User: How can an antibody grip a helical surface where a few hydrophobic side chains sit among glutamates and lysines? The target is a bacterial manganese transport regulator.

Target: MEKLSFSLEDYIEEIYNQVLKNGQAKVTAIADALGVRKASVTGALNVLSEKKLINYAPYSPITLTAQGEKIAKEVLKKHENLAEFFVEVLNIPCDEALEIACKMEHIVSDKLFDNMVKLTEYVKSSQTDLKKIF

Starting antibody Fv: VH: QVQLVQSGAEVKKPGASVKVSCKAFGYSFLRYVIHWVRQAPGQGLEWVGWIMIMSGISNYAQKFQGRVTMTRDTSISTAYMELSRLRSDDTAVYYCARTRDFSDVFSPLLYWGQGTMVTVSS VL: DIQMTQSPSSVSASVGDRVTIACRASQSVNDYLNWYQQRPGKAPQLLIYAASTLNSGVPSRFSGSGSGTDFTLTINSLQPEDFATYYCQQSYTVWTTFGGGTKLEIK

Computed backbone of the complex, before any changes:
């Protein structure tokens, strides 16, 4: 399975979210969502297109290929696992949890990530109410 | 045991709005997608839209664009559908339904709420 | 939008009969085709997904087949509880759609 750089993972995840919401992605919307310049978006789109993960051509909507969608789903699941830890264990609002998860997922070690997922599942399955701590 | 419990029946006048709730029990509310599907009396199923619970990303059938808003409150495991500028042909039972798989809008609808009758009459 | 056409719209049958219900998509949905059963006064229930995979707890007398645009639900040896309305649904696009339904009635 092809591995993407951390920045390319952010781009394909955002493209996927916009395709889910709007049926397509646009350079300006991707730039706004990721807080980057349009030139950086265009560069990333060219690389993703070369990897055959997106359909990208001038004056055409940006969409995902079948392989691009598969990779985007995997990236989204990892992102959501991390965000779920912030919500379920640390009682952080969903919007903040998603934003922070996006920034942190690229720096957490595999062991830290695995332990965060395990603790989240423990808290959920035990029905432990941690809200009173916070 | 997975369960979706919806708010009670509503009677509304044309031009009003209705907000139907769908409370989730027995599963990780954050990890799934909720669809809303309606059924007018004696008619078939009509998809209204879906919402991904964690992100809040939603999408709606074209005929409801601009009149429907889907939201959720993750602190009480509840999804909402609000339909505005009601017409008599919005009279229907409104169902919420949860996907089988995590965070997959293309997943089949495995668990269904009991339905909420919304009647729009003058 | 992908249009889903079911046929027949209704069928009368007896306990023990074999019934076949068709669903046609206006364009390919690969195997992203689901079937639901709705008994009178009840919410729909998932019967079959991915065109041919039976949901847990669904009796083996139910089967689904097809891919692309043409799909079939077959019920072997009808039981009294099978008299219901059946819906197909494509879940291939973000704008999912249902077929018009097929009502299966007691003869």
């Amino acid at each position: 399975m092809e591995k993407l750089s951390f920045s390319l993972e952010d781009y394909i995840e955002e493209i996927y979210n916009q395709v889910l919401k709007n049926g397509q992605a646009k350079v300006t919307a991707i730039a706004d969502a990721l807080g980057v310049r349009k030139a950086s978006v265009t560069g990333a789109l060219n690389v993703l297109s070369e990897k055959k993960l997106i359909n990208y051509a001038p004056y055409s909507p940006i969409t995902l290929t079948a392989q691009g969608e598969k990779i985007a789903k995997e990236v989204l699941k990892k992102h959501e696992n991390l965000a779920e830890f912030f919500v379920e264990v640390l009682n952080i609002p969903c919007d903040e949890a998603l934003e922070i998860a996006c920034k942190m997922e690229h720096i957490v070690s595999d062991k830290l990530f695995d332990n965060m997922v395990k603790l989240t599942e423990y808290v959920k399955s035990s029905q432990t109410d941690l809200k009173k701590i916070f | 045991q997975v369960q979706l419990v919806q708010s009670g029946a509503e009677v509304k006048k044309p031009g009003a709005s209705v907000k139907v709730s769908c409370k989730a029990f027995g599963y990780s509310f954050l990890r799934y997608v909720i669809h809303w599907v309606r059924q007018a009396p004696g008619q078939g199923l009509e998809w209204v839209g879906w919402i991904m619970i964690m992100s809040g990303i939603s999408n709606y059938a074209q005929k409801f664009q601009g009149r429907v808003t889907m939201t959720r409150d993750t602190s009480i495991s509840t999804a909402y559908m609000e339909l505005s500028r009601l017409r008599s042909d919005d009279t229907a039972v409104y169902y919420c339904a949860r996907t089988r798989d995590f965070s997959d809008v293309f997943s089949p609808l495995l668990y269904w709420g009991q339905g909420t009758m919304v009647t729009v009459s003058s | 939008d992908i249009q889903m056409t079911q046929s027949p719209s209704s069928v009368s049958a007896s306990v023990g009969d074999r019934v076949t219900i068709a669903c046609r998509a206006s364009q390919s949905v690969n195997d992203y085709l689901n079937w639901y059963q709705q008994r009178p006064g009840k919410a729909p229930q998932l019967l079959i997904y991915a065109a041919s995979t039976l949901n847990s707890g669904v009796p083996s007398r139910f089967s689904g087949s097809g891919s692309g645009t043409d799909f079939t639900l077959t019920i072997n040896s009808l039981q009294p509880e099978d008299f219901a309305t059946y819906y197909c649904q494509q879940s291939y696009t973000v704008w999912t759609t249902f077929g018009g339904g097929t009502k299966l009635e007691i003869k």

Expert: It has to cover the nonpolar patches while accommodating the charges. Initially, heavy Trp50, Met52 and Phe106 and light Val94 surround target Leu20, while heavy Arg31, Met54 and Ser103 meet the helix carrying target Glu80 and Glu84. Numbering is sequential along each chain.

All structures, and all judgments of stronger, weaker or unchanged binding, are computed rather than measured. Each mutant is compared with the template, the best design so far.

User: How does heavy p.Met52Leu + heavy p.Ser58Ala compare with the template in affinity?

Expert: It is predicted to fall far short. Heavy Met52 rests against target Leu20, and heavy Ser58 grazes target Lys21, but the mutant has no reliable placement. Branched leucine may fit less well than flexible methionine, though either mutation could be responsible.

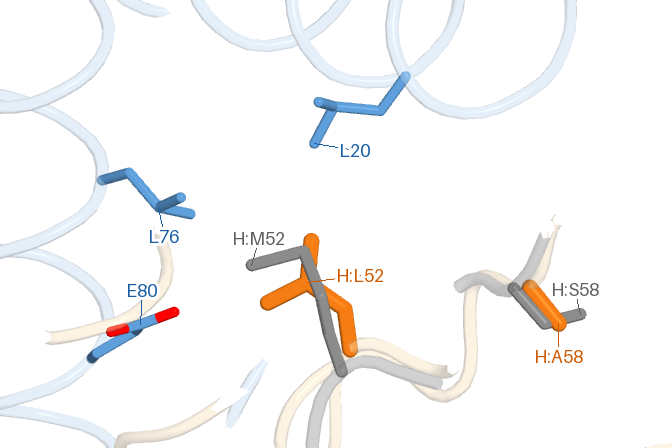
Heavy p.Met52Leu + heavy p.Ser58Ala, with old side chains gray, new ones orange, and target Leu20, Leu76 and Glu80 blue. Throughout, dashed lines are the polar contacts of just the one model drawn; a bond that most other predictions lack is treated as absent in the text.

User: Does heavy p.Leu30Ile + light p.Asn30Glu cost any binding?

Expert: No, predicted binding holds, and the template stays. Heavy residue 30 keeps target Val87 and trades Cys94 for Glu84, while light residue 30 makes no lasting contact in either form. Heavy Ser28 loses its hydrogen bond to target Lys124, and light Trp95 leaves target Gly23, without evident net cost.

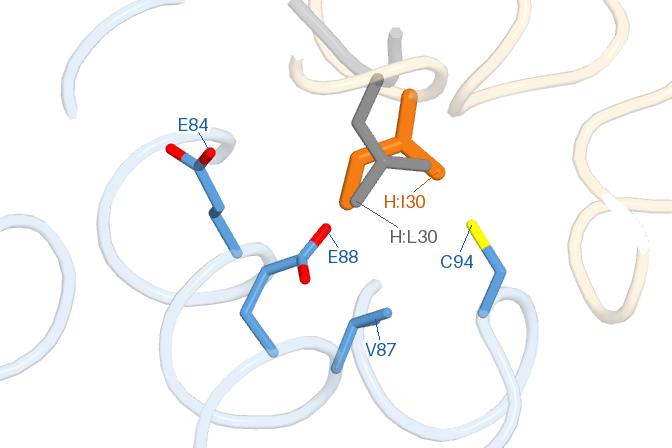
Heavy p.Leu30Ile with target Glu84, Val87 and Cys94.

User: Imagine the template with only heavy p.Ser58Gln + light p.Val94Trp. How would affinity compare?

Expert: Predicted affinity is much lower. Light Val94 touches target Leu20, and tryptophan may be too bulky there. Without a dependable mutant structure, its effect remains entangled with the glutamine's.

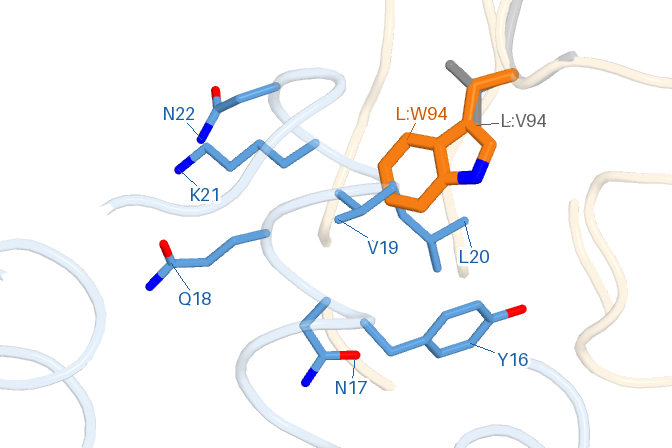
Light p.Val94Trp, overlaid on the template's pose, with target Val19, Leu20 and Lys21.

User: Determine whether binding rises after heavy p.Ser58Gly + heavy p.Ser103Arg.

Expert: No, computed binding falls sharply, leaving the new contacts uncertain. Heavy Ser103 hydrogen-bonds to target Glu80. Arginine offers a complementary charge but may not fit, and glycine could also loosen CDR-H2.

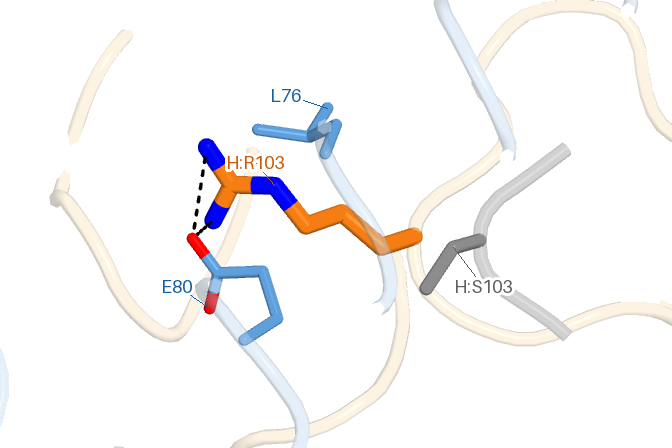
Heavy p.Ser103Arg with target Leu76 and Glu80.

User: How does heavy p.Ser55Asp + light p.Ser91Ala compare?

Expert: It ranks far below the template, with no trustworthy predicted arrangement. Heavy Ser55 brushes target Leu98, whereas light Ser91 has no stable target contact. A carboxylate beside leucine is a plausible liability.

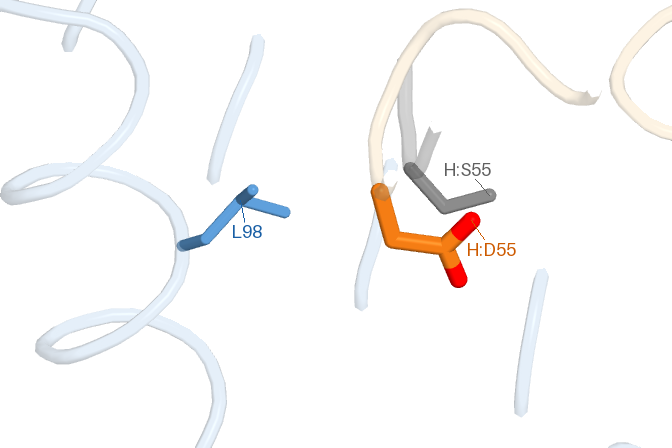
Heavy p.Ser55Asp with target Leu98.

User: Is there a cost to heavy p.Ile57Tyr + heavy p.Val105Met?

Expert: Yes, a large predicted loss. Heavy Ile57 lies against target Asn17 and Lys21, and heavy Val105 just reaches target Leu20. Enlarging both may crowd this helix, but the mutant's position is too uncertain to tell.

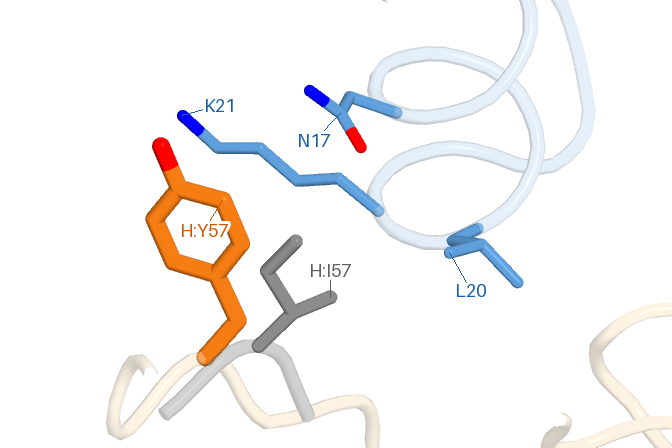
Heavy p.Ile57Tyr with target Asn17, Leu20 and Lys21.

User: Suppose the mutant carries heavy p.Arg31Met + heavy p.Ser55Asp. What happens to affinity?

Expert: It is expected to be far lower, and no convincing complex emerges. Heavy Arg31 forms a salt bridge with target Glu84 and a hydrogen bond to Asn81. Methionine would sacrifice both, although it removes a positive charge near target Lys124. The recurring aspartate could also explain the loss.

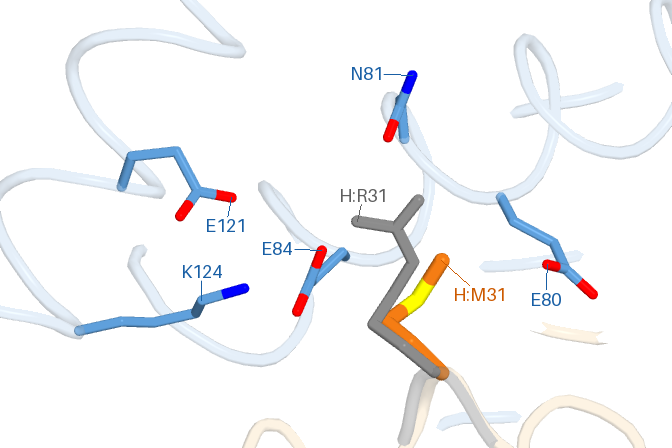
Heavy p.Arg31Met, overlaid on the template's pose, with target Asn81, Glu84 and Lys124.

User: Does binding rise after heavy p.Ser55Phe + heavy p.Ile57Tyr?

Expert: No, predicted binding falls. The phenylalanine reaches target Leu76, His79, Glu80 and Leu98, while the tyrosine keeps isoleucine's partners and adds a hydrogen bond to target Asn17. These richer contacts do not explain the decline.

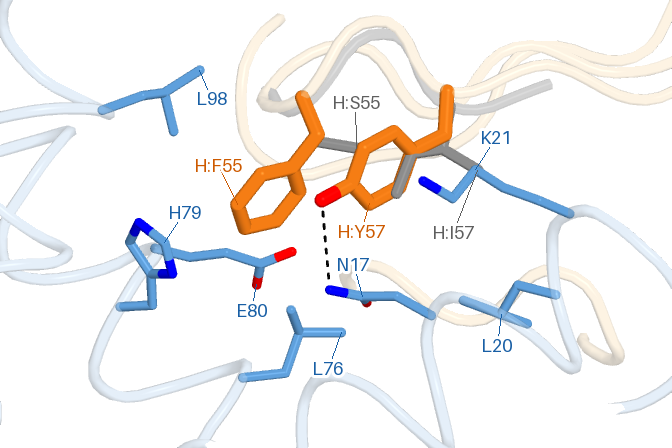
Heavy p.Ser55Phe + heavy p.Ile57Tyr with target Asn17, Lys21, His79 and Leu98.

User: Where does heavy p.Leu30Ile + heavy p.Ser55Asp stand against the template?

Expert: Far behind in the predictions, with its contacts unresolved. The isoleucine is tolerated in an earlier pairing, so suspicion falls on heavy Asp55. Replacing neutral serine may force a charge to shed water beside target Leu98.

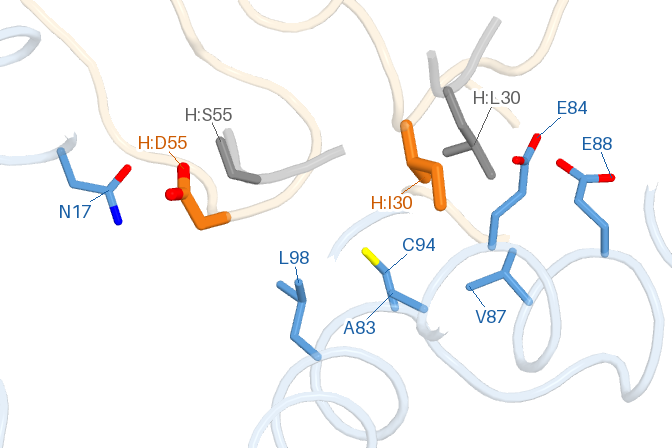
Heavy p.Leu30Ile + heavy p.Ser55Asp with target Glu84, Val87, Cys94 and Leu98.

User: Does heavy p.Asp104Tyr cost anything?

Expert: Yes, modelled binding drops steeply, and the Fv finds no clear orientation. Heavy Asp104 only skims target Lys73, yet this single mutation suggests that its negative charge, small size or role in shaping CDR-H3 matters.

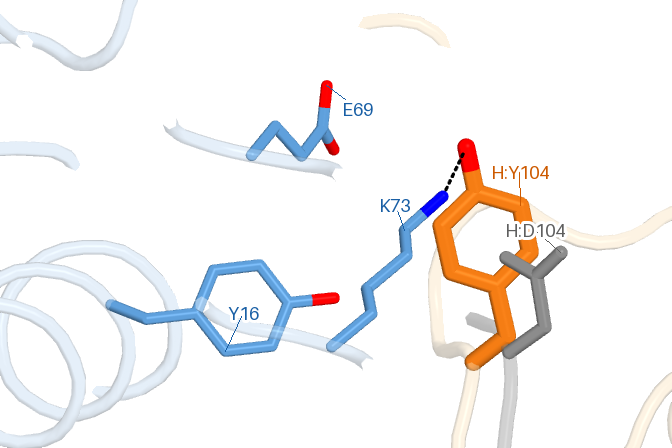
Heavy p.Asp104Tyr with target Tyr16, Glu69 and Lys73.

User: Imagine heavy p.Leu30Ile + heavy p.Gly56Lys. How would affinity compare?

Expert: Predicted affinity is higher, and this becomes the template. Heavy Ile30 again meets target Glu84 and Val87, and heavy Ser28 again loses target Lys124. Where glycine has no steady partner, heavy Lys56 forms a salt bridge with target Asp95. That may help, though its contribution is not isolated.

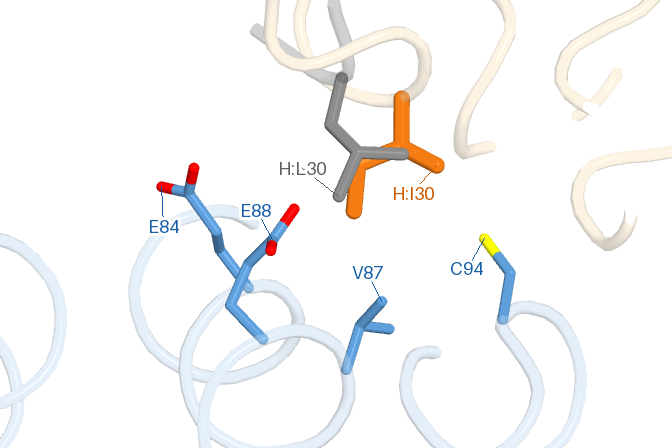
Heavy p.Leu30Ile with target Glu84, Val87 and Cys94.

User: Determine whether binding rises after heavy p.Lys56Gly + heavy p.Ile57Met.

Expert: Yes, computed binding rises, and both mutations carry forward. Heavy residue 57 keeps target Asn17 and shifts from Lys21 to Leu20. Heavy Asp104 gains a salt bridge with target Lys73, while heavy Met54 and Phe106 reach target Cys94 and Tyr16, respectively. Target Asp95 loses its bridges to heavy Lys56 and Arg72, so flexible nonpolar packing and the accompanying adjustments may outweigh those ion pairs.

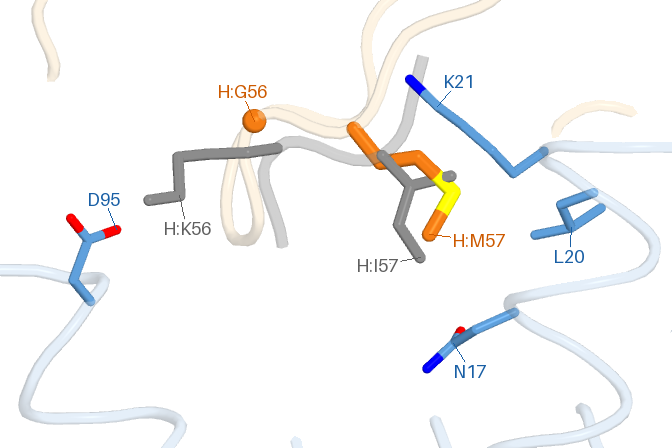
Heavy p.Lys56Gly + heavy p.Ile57Met with target Asn17, Leu20, Lys21 and Asp95.

User: How does heavy p.Met54Asp + heavy p.Phe106Tyr compare?

Expert: It is predicted to bind far more weakly, without a settled geometry. Heavy Met54 lies among target Glu80, Ala83, Glu84, Cys94 and Leu98, where aspartate would probably lose packing and meet repulsion. Heavy Phe106 contacts target Tyr16, Leu20 and Lys73, and an added hydroxyl might also hurt.

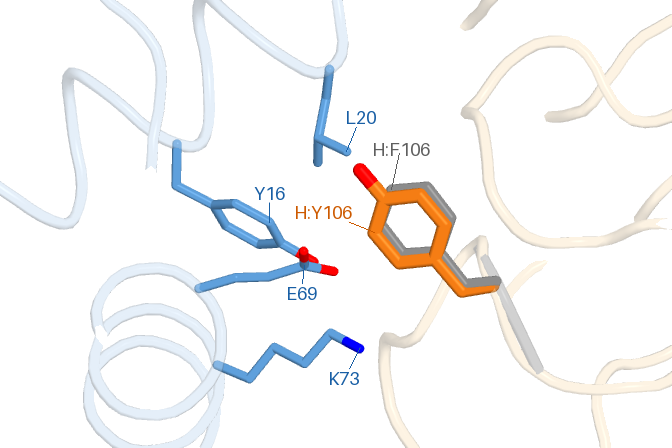
Heavy p.Phe106Tyr, overlaid on the template's pose, with target Tyr16, Leu20 and Lys73.

User: Does heavy p.Ser58Lys cost any binding?

Expert: No, predicted binding is about the same, and the template keeps serine. The slight touch on target Lys21 gives way to no persistent contact. This tolerance hints that earlier losses involving heavy Ser58 come from the accompanying mutations.

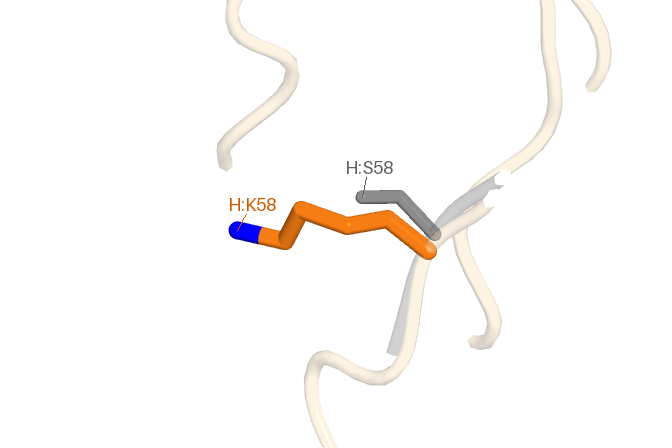
Heavy p.Ser58Lys, with no target residue close enough to draw.

User: Picture the template with heavy p.Ser28Gly + heavy p.Ser103Gly. What happens to affinity?

Expert: Modelled affinity is lower. In this template, heavy Ser28 and Ser103 hydrogen-bond to target Glu84 and Glu80, respectively, and the glycines lose both bonds. Heavy Ile30 and Met54 also leave target Cys94, and heavy Met52 leaves target Leu20. Missing hydroxyls and looser loops could both contribute.

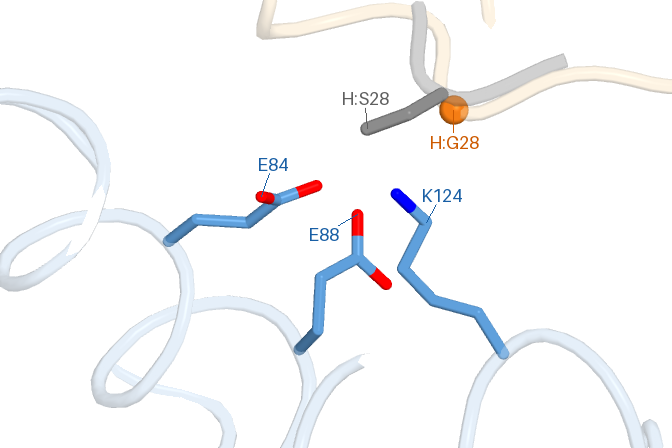
Heavy p.Ser28Gly with target Glu84, Glu88 and Lys124.

User: Does binding rise after light p.Tyr32Arg?

Expert: Yes, predicted binding rises, and the mutation is kept. Tyrosine scarcely reaches target Lys73, whereas arginine forms a salt bridge with target Glu69, apparently outweighing repulsion from Lys73. Heavy Val105 also settles against target Leu20, heavy Phe106 leaves target Lys73, and heavy Ser28 switches from target Glu84 to Lys124.

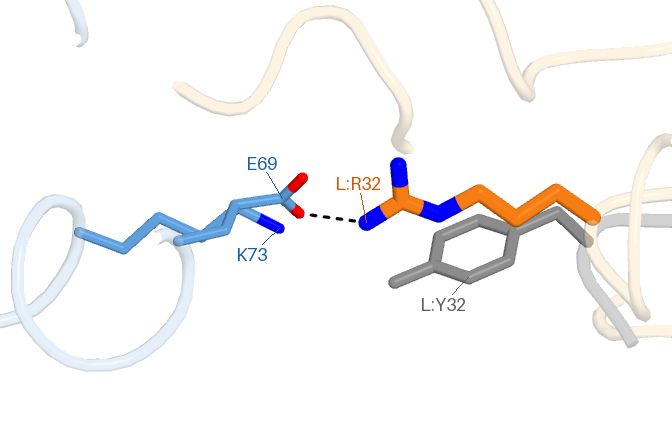
Light p.Tyr32Arg with target Glu69 and Lys73.

User: Which design is best overall?

Expert: The one carrying heavy p.Leu30Ile + heavy p.Ile57Met + light p.Tyr32Arg. It ranks far above the start, with a confidently predicted interface.

Its sequence: VH: QVQLVQSGAEVKKPGASVKVSCKAFGYSFIRYVIHWVRQAPGQGLEWVGWIMIMSGMSNYAQKFQGRVTMTRDTSISTAYMELSRLRSDDTAVYYCARTRDFSDVFSPLLYWGQGTMVTVSS VL: DIQMTQSPSSVSASVGDRVTIACRASQSVNDRLNWYQQRPGKAPQLLIYAASTLNSGVPSRFSGSGSGTDFTLTINSLQPEDFATYYCQQSYTVWTTFGGGTKLEIK

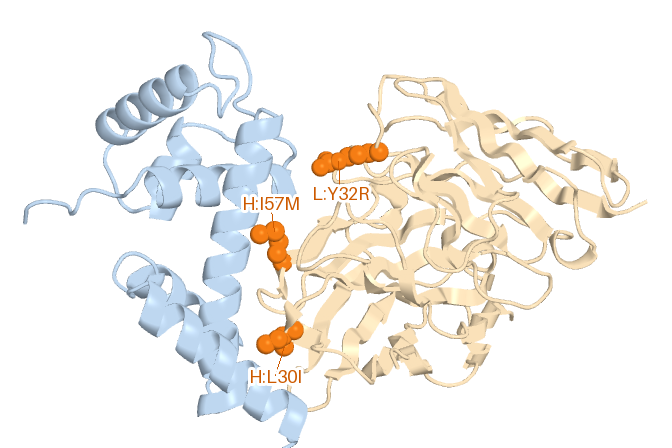
The final complex, with the target pale blue, the binder pale orange and side chains that differ from the start as orange spheres.

User: What does this target want from a binder?

Expert: The predictions favor a nonpolar enclosure for target Leu20, built from heavy Trp50, Met52, Met57, Val105 and Phe106 and light Val94, with heavy Asn59 hydrogen-bonding to the target backbone. Heavy Ile30 and Met54 supply hydrophobic cover for target Val87 and Leu98.

Around these patches, they favor matched polar partners: heavy Arg31 for target Glu80 and Glu84, the small hydroxyl of heavy Ser103 for target Glu80, heavy Asp104 for target Lys73, and light Arg32 for target Glu69.

They disfavor tyrosine at heavy 104 and, across several pairings, aspartate at heavy 55. More tentatively, since these mutations come only in pairs, they argue against aspartate at heavy 54, replacing heavy Arg31, Met52 or Ser103, and large aromatic side chains at heavy 57 or light 94.